Editing a minibinder against a Rieske domain-containing protein

The target is a Rieske domain-containing protein from Sphingobacteriaceae, possibly a single domain of it. The binding site is a patch of strands and loops, met by two helices of a 78-residue minibinder.

Target sequence: MRKLAAVVLLSICIISCGKQRDVVPYVRVNRIIQKSDIRFSEGTGVIFENGIGVAGIIVYRRPDGNYVAYDQCSSYQPEKLCKVVLDNTGLQVEDPCSGSKFLLFDGSVVKGPAERMLRQYTVVETQYEIQITN

Starting binder: SEEEIRIYKRFLRALKRNKVETKRRLKEAQREAKRSGGGSEKIQREIKMLKRRLKKLKRMIKNAKRLVKEAEEELAAQ

Structure prediction before any mutation:
Amino acid sequence: MRKLAAVVLLSICIISCGKQRDVVPYVRVNRIIQKSDIRFSEGTGVIFENGIGVAGIIVYRRPDGNYVAYDQCSSYQPEKLCKVVLDNTGLQVEDPCSGSKFLLFDGSVVKGPAERMLRQYTVVETQYEIQITN
Amino acid sequence: SEEEIRIYKRFLRALKRNKVETKRRLKEAQREAKRSGGGSEKIQREIKMLKRRLKKLKRMIKNAKRLVKEAEEELAAQ
Repeated sequence: MRKLAAVVLLSICIISCGKQRDVVPYVRVNRIIQKSDIRFSEGTGVIFENGIGVAGIIVYRRPDGNYVAYDQCSSYQPEKLCKVVLDNTGLQVEDPCSGSKFLLFDGSVVKGPAERMLRQYTVVETQYEIQITN
Repeated sequence: SEEEIRIYKRFLRALKRNKVETKRRLKEAQREAKRSGGGSEKIQREIKMLKRRLKKLKRMIKNAKRLVKEAEEELAAQ
């Protein structure tokens, strides 16, 4: 019974460890931005800020009026810290290191090799401000 | 790829739904402003915001259609 239990426990650990190797690491984020920030009125309403999070943050005002925020770090081989860049449509970002593409609308993968969404941050909205946090 | 095309088409449909709703809200705000003799400053700010949003949605739809077309051409060339 001890040998069977040890095999099951070991198998569970291996599966769990494999899933976490391809994730953007945790870094605490707390950033406040005014809803009146002119950068939300330019282009498709996306803001890139460096020096916050793992590789910088993206803050996007969706056309439905909701705000979403992501890390700039690609989800593909995130230890390489490759930053995604806005494409010429303003609707998606591309990891120039791998060619992976992600929609700004929800951070989802459009084109591999990335298989996971961009690291998403919580956005707390008040009357005049948003707070990007985790 | 076929998955890429499917994702872009789903996104395009979502943009078109948002455009329809934005147009509806704009018409409603404009009618409210008319009933109250030009409306309050709040109503006028909402009308301006909805007009800006509609303009952005029209541009985003045009670009999303281009993404669909380019992805379809890429697949056909394989």

All structures and outcomes here come from computation, so each verdict reflects a predicted interface and no measured affinity.

At the start, binder helix 1 lays E4, I7 and Y8 against target V110, with Y8 also hydrogen bonding to target Q92, while F11 meets target L91, L103 and F105. On helix 2, R53, L57, M60, N63 and L67 run from target P63 across to target T89, L91 and Q92. Residues belong to the binder unless marked as the target's. Each mutant is made from, and compared with, the best design so far, called the incumbent.

1. N18, on helix 1, only grazes target D64. With N18H, is the binder predicted to become less sticky toward the target? Result: No, it is predicted to be stickier, and N18H is carried forward. H18 rests against target D64, probably because the larger, still polar ring reaches the carboxylate more readily than the short amide.

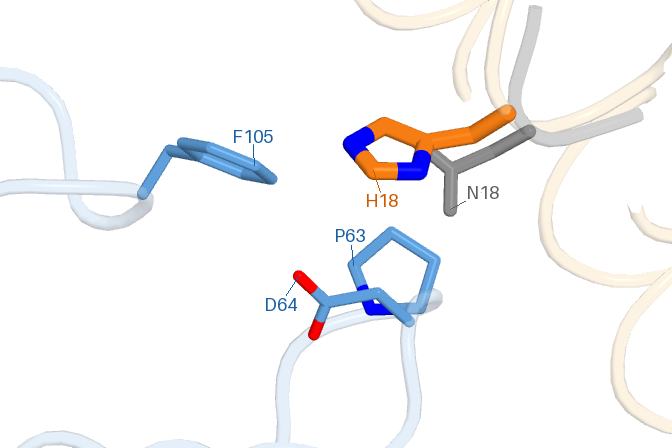
N18H beside target P63, D64 and F105, with the old side chain in gray, the new one in orange and target residues in blue. Only one of the repeated predictions is pictured each time, with dashes for its possible hydrogen bonds; the discussion ignores those that don't recur across predictions.

2. E4 on helix 1 lightly touches target V110 and K111, and R66 on helix 2 brushes target N88 and T89. Does E4L/R66D hurt predicted binding? Result: Yes, predicted binding suffers badly, and the incumbent stays. The mutant cannot be placed reliably on the target. Removing an acid near target K111 or reversing the charge at position 66 could be responsible, but the two edits cannot be separated.

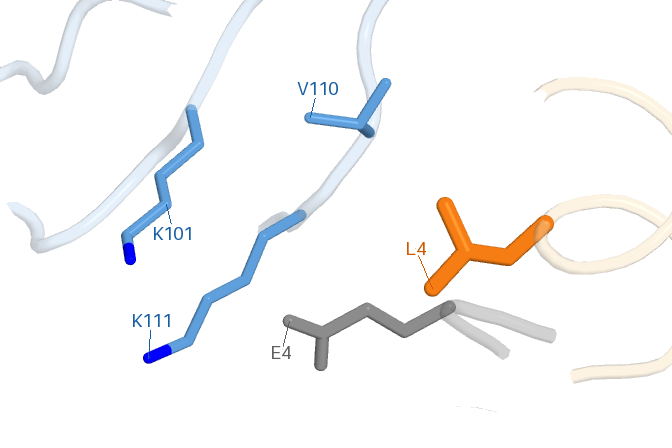
E4L with target K101, V110 and K111.

3. N63, on helix 2, hydrogen bonds to the backbone of target T89 and lies against target T89 and L91. Which direction does predicted binding move with N63F? Result: Sharply downward in the prediction, so the edit is dropped. No dependable bound arrangement emerges. A plausible reading is that a rigid phenyl ring is too bulky to fit where the helix meets this target loop.

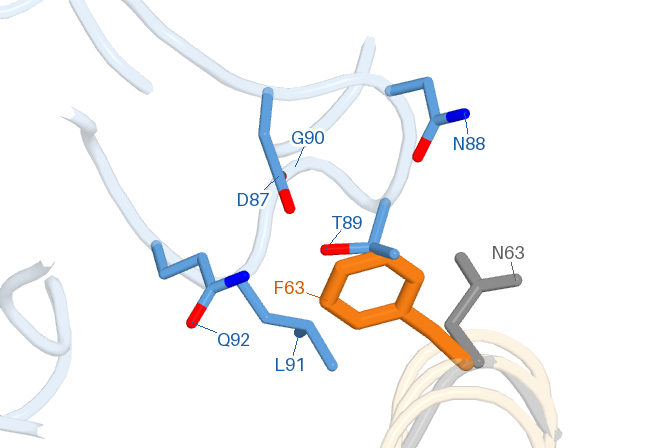
N63F laid onto the earlier design's pose, with target D87, N88, T89, G90, L91 and Q92.

4. R53, on helix 2, leans on target P63 and hydrogen bonds to its backbone. Is the R53S mutant expected to be less sticky? Result: Yes, it is predicted to be less sticky, and R53 stays. Serine makes no lasting contact with the target. It can donate a hydrogen bond, but is probably too short to span the gap that arginine crosses.

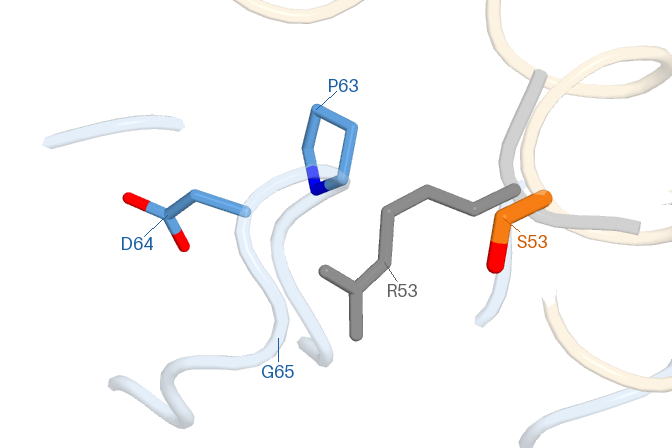
R53S with target P63, D64 and G65.

5. M60, on helix 2, touches both target P63 and L91. Does M60V harm modelled binding? Result: No, it is predicted to be essentially neutral, and the incumbent stands. Valine keeps both partners, and K56 now meets target P63. However, F11 loses target L91, N63 no longer nestles against target T89, and L67 loses target Q92. The gains and losses may roughly cancel.

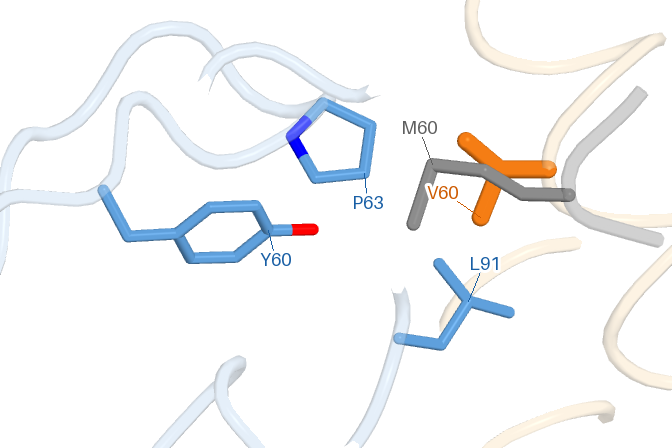
M60V with target Y60, P63 and L91.

6. V20 on helix 1 has no consistent target contact, while K56 on helix 2 skims target F40, T44, G45 and R61. Which way does computed binding go with V20P/K56R? Result: Nowhere; the prediction stays about flat, and neither edit is kept. P20 also stays off the target. R56 hydrogen bonds to target Y60 and to the backbones of target T44 and R61, but brings its positive charge near that of target R61. Repulsion, or the strain of proline in a helix, may offset the new bonds.

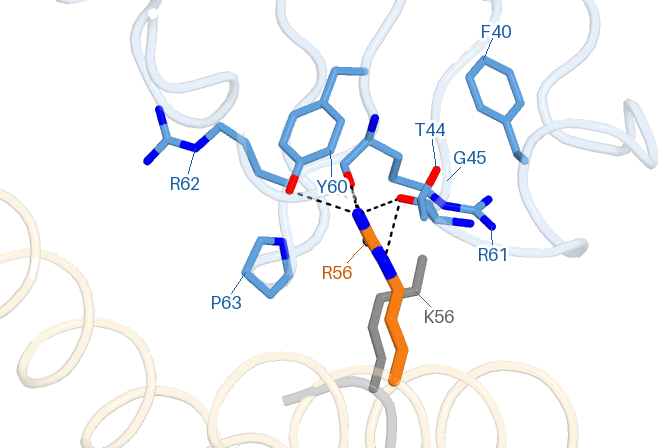
K56R with target F40, T44, G45, Y60, R61, R62 and P63.

7. M60 still bridges target P63 and L91. With M60A, does the modelled binder lose stickiness? Result: No, it is predicted to become far stickier, and M60A joins N18H in the incumbent. Alanine touches only target P63, but the surroundings shift. L15 meets target F105, K56 meets target P63, and R53 hydrogen bonds to the backbone of target D64. Meanwhile, N63 loses its hydrogen bond and packing with target T89, and L67 leaves target Q92. A very small side chain seems to let the helices settle better on the target, in a way that branched valine does not.

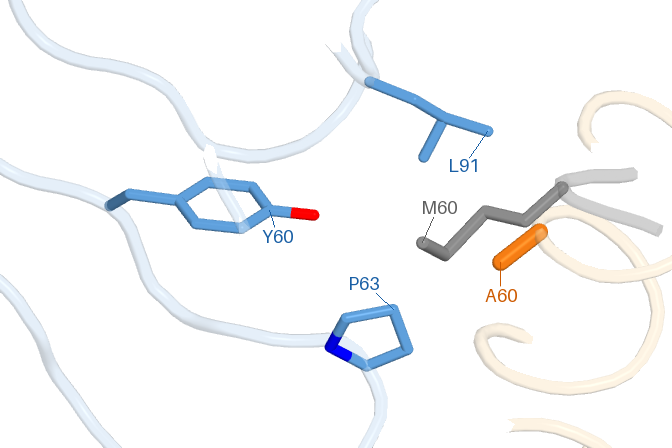
M60A with target Y60, P63 and L91.

8. I7, on helix 1, sits against target V110. Is I7V expected to hurt binding? Result: No, the computed effect is essentially neutral, and the incumbent is unchanged. Valine still reaches target V110, suggesting that isoleucine's extra carbon is dispensable. Elsewhere, H18 gains a hydrogen bond to target D64 and N63 loses touch with target L91.

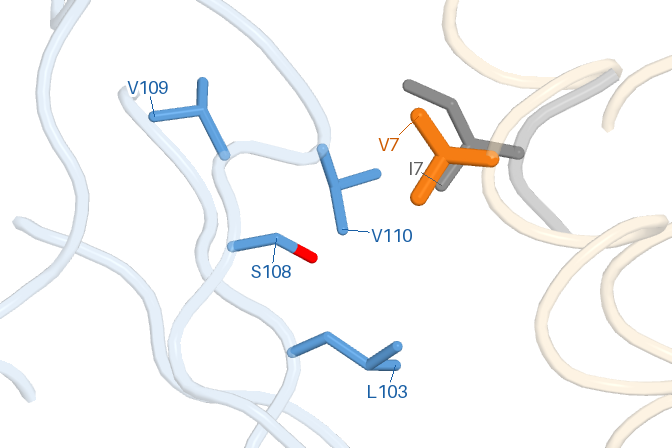
I7V with target L103, S108, V109 and V110.

9. In the incumbent, I7 contacts target V110 and N63 contacts only target L91. Which direction does predicted binding take with I7V/N63V? Result: Upward in the prediction, and both edits are carried forward. V7 keeps target V110, and V63 fits against target T89 and L91. A14 gains target F105 and L57 gains target D64, while L67 eases off target T89. Since I7V alone is neutral, the gain probably comes from N63V, alone or in concert with it. With asparagine's hydrogen bond already gone, a compact nonpolar group may suit the target's leucine and threonine methyl better, without phenylalanine's bulk.

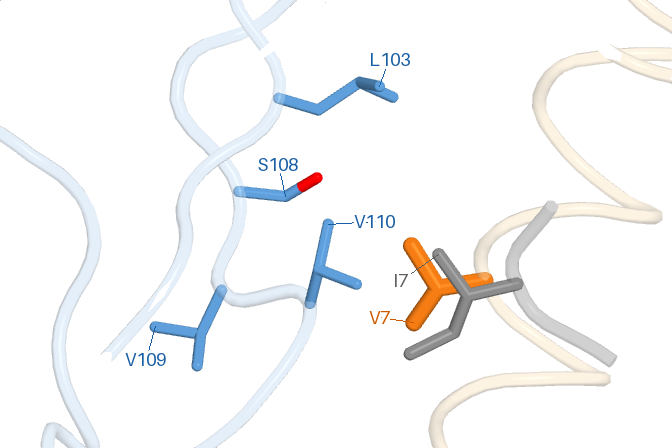
The I7V edit of I7V/N63V, with target L103, S108, V109 and V110.

10. H18 lies against target D64. Is the binder predicted to be less sticky with H18F? Result: No, about equally sticky in the model, so H18 remains. Phenylalanine touches target D64 and F105, but L15 loses its own contact with target F105. One nonpolar contact seems to replace another, and either ring appears able to fill this position.

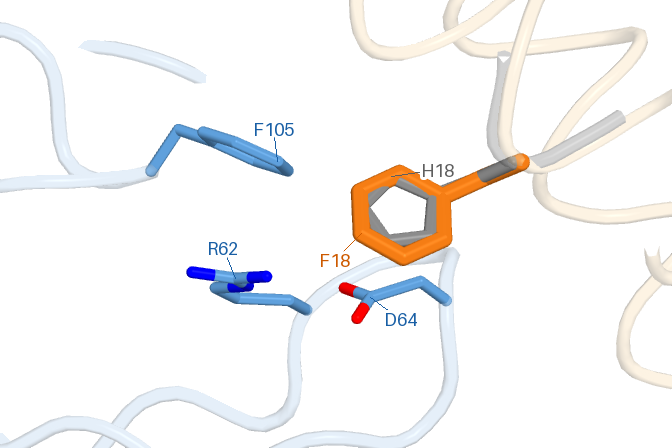
H18F with target R62, D64 and F105.

11. F11, on helix 1, covers the hydrophobic cluster of target L91, L103 and F105. Does F11H weaken computed binding? Result: No, it is predicted to make little difference, and it is not adopted. Histidine keeps the same partners, and L67 regains target T89. Its flat ring may cover the cluster well enough despite being more polar.

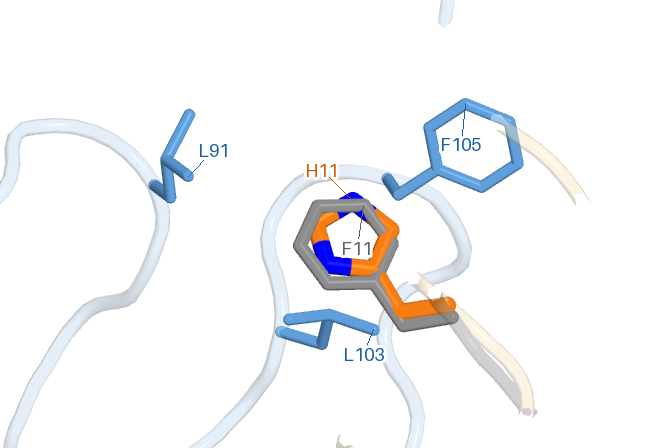
F11H with target L91, L103 and F105.

12. F11 therefore still faces target L91, L103 and F105. Where does modelled binding move with F11L? Result: Nowhere; it is predicted to stay level, and F11 is retained. Leucine holds target L103 and F105 but misses target L91. Around it, E4 reaches target K111, Y8 reaches target L103, and H18 hydrogen bonds to target D64. These contacts may compensate, and an aromatic ring does not appear essential here.

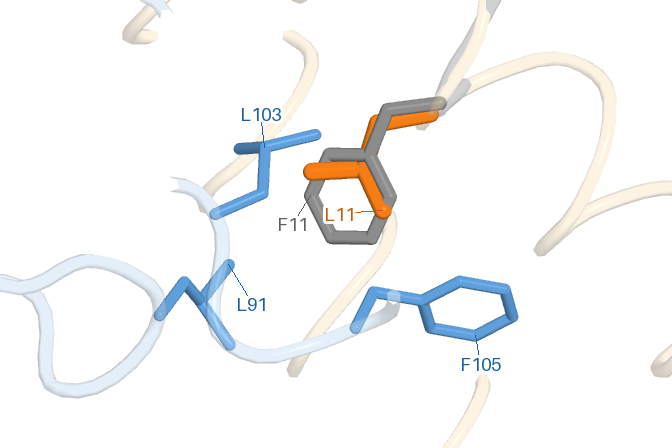
F11L with target L91, L103 and F105.

13. L67, on helix 2, now makes only glancing contact with target T89 and Q92. Does L67Y make the binder less sticky in the prediction? Result: No, it is expected to be about as sticky, and the incumbent holds. Tyrosine hydrogen bonds to target T89 and lies across target T89, L91 and Q92, while H18 hydrogen bonds to target D64. Yet Y8 stops packing against target Q92 and F11 loses target L91, so the new ring may mostly take over surface that helix 1 already covers.

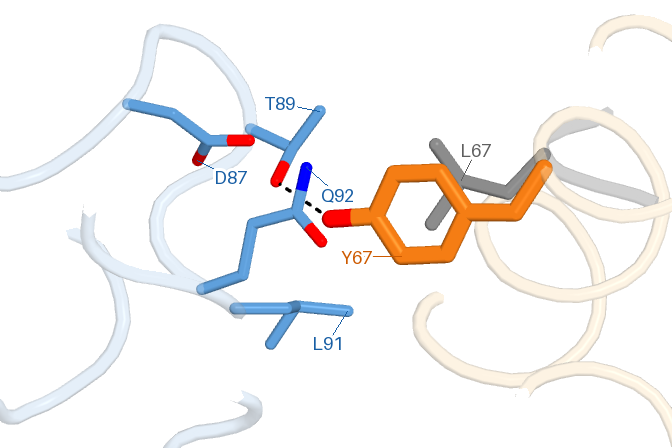
L67Y with target D87, T89, L91 and Q92.

14. A60 rests on target P63. Does A60Y hurt predicted binding? Result: Yes, predicted binding suffers, and alanine stays. The tyrosine reaches target T44, P63 and L91, but L57 loses target D64. Although it touches more of the target, the large ring probably props helix 2 out of its best position, in keeping with alanine's advantage over methionine.

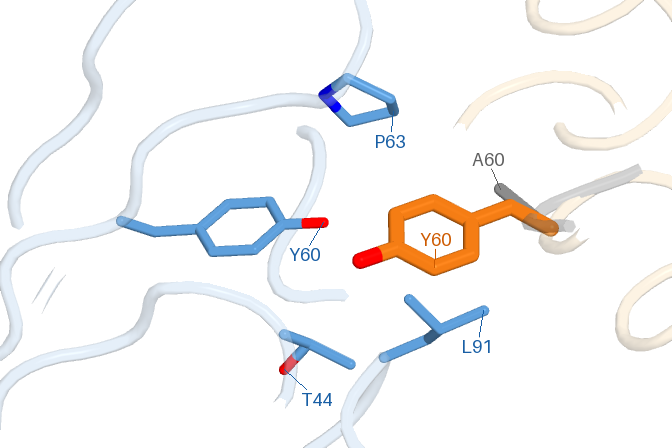
Binder edit A60Y with target T44, Y60, P63 and L91.

15. L15 on helix 1 contacts target F105, and L57 on helix 2 contacts target P63 and D64. Which way does computed binding move with L15A/L57Y? Result: Steeply downward in the prediction, and both edits are discarded. The model finds no trustworthy placement, so there are no new contacts to explain the drop. Alanine may leave target F105 less covered, or tyrosine may crowd the loop at target P63, but neither edit is tested alone.

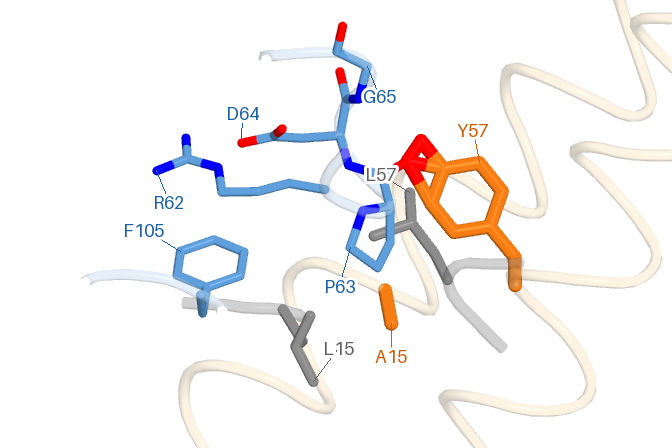
L57Y and L15A with target R62, P63, D64, G65 and F105.

16. A14, on helix 1, touches target F105. With A14M, is the binder expected to become less sticky? Result: No, its predicted stickiness is about the same, and A14 stays. Methionine keeps target F105, H18 hydrogen bonds to target D64, and R53 touches target G65. There seems to be room for the longer side chain, but it finds no new partner of its own.

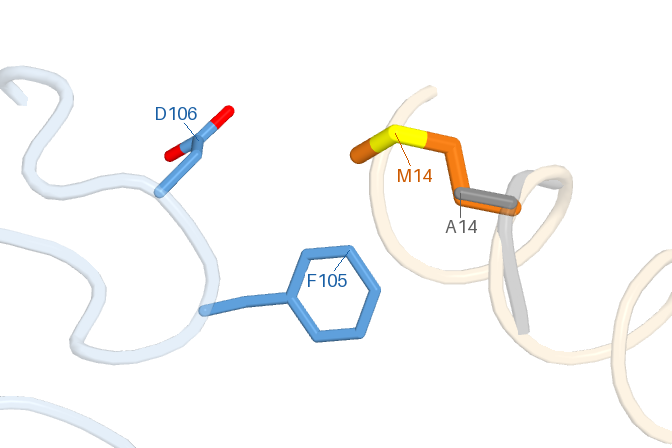
A14M with target F105 and D106.

The best design overall carries I7V/N18H/M60A/N63V. It is predicted to bind far better than the starting design, and its interface is modelled with confidence.

Final binder: SEEEIRVYKRFLRALKRHKVETKRRLKEAQREAKRSGGGSEKIQREIKMLKRRLKKLKRAIKVAKRLVKEAEEELAAQ

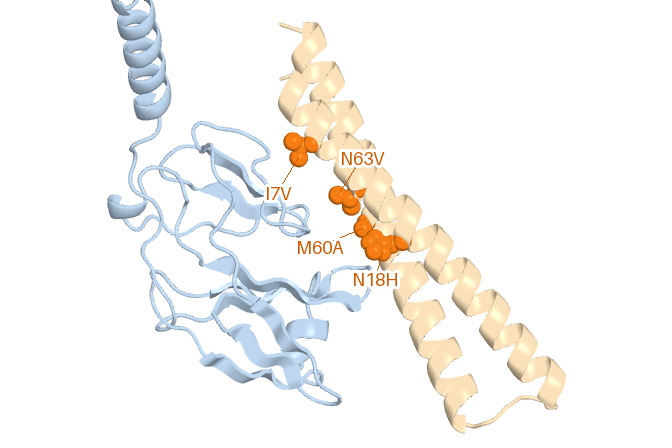
The whole final complex, with the target in pale blue, the binder in pale orange and the side chains that differ from the start as orange spheres.

On helix 1, the predictions favor mostly nonpolar cover for target L91, L103, F105 and V110. Valine or isoleucine serves at position 7, phenylalanine, histidine or leucine at 11, and alanine or methionine at 14. Position 18 does better with a ring, histidine or phenylalanine, against target D64. E4 and Y8 on target V110, the hydrogen bond from Y8 to target Q92, and L15 on target F105 complete this face, though none is tested alone.

On helix 2, the predictions favor a close fit to the target's loops. That means a long arginine at 53 to reach the backbone around target P63 and D64, leucine retained at 57, a tiny alanine at 60 over target P63, and a compact valine at 63 against target T89 and L91. They argue against large aromatic side chains at 60 or 63, serine at 53, and the pairs E4L/R66D and L15A/L57Y. Mutants with extra hydrogen bonds from 56 or 67 show no predicted gain, so side chains sized to let both helices sit well appear to matter more than added contacts.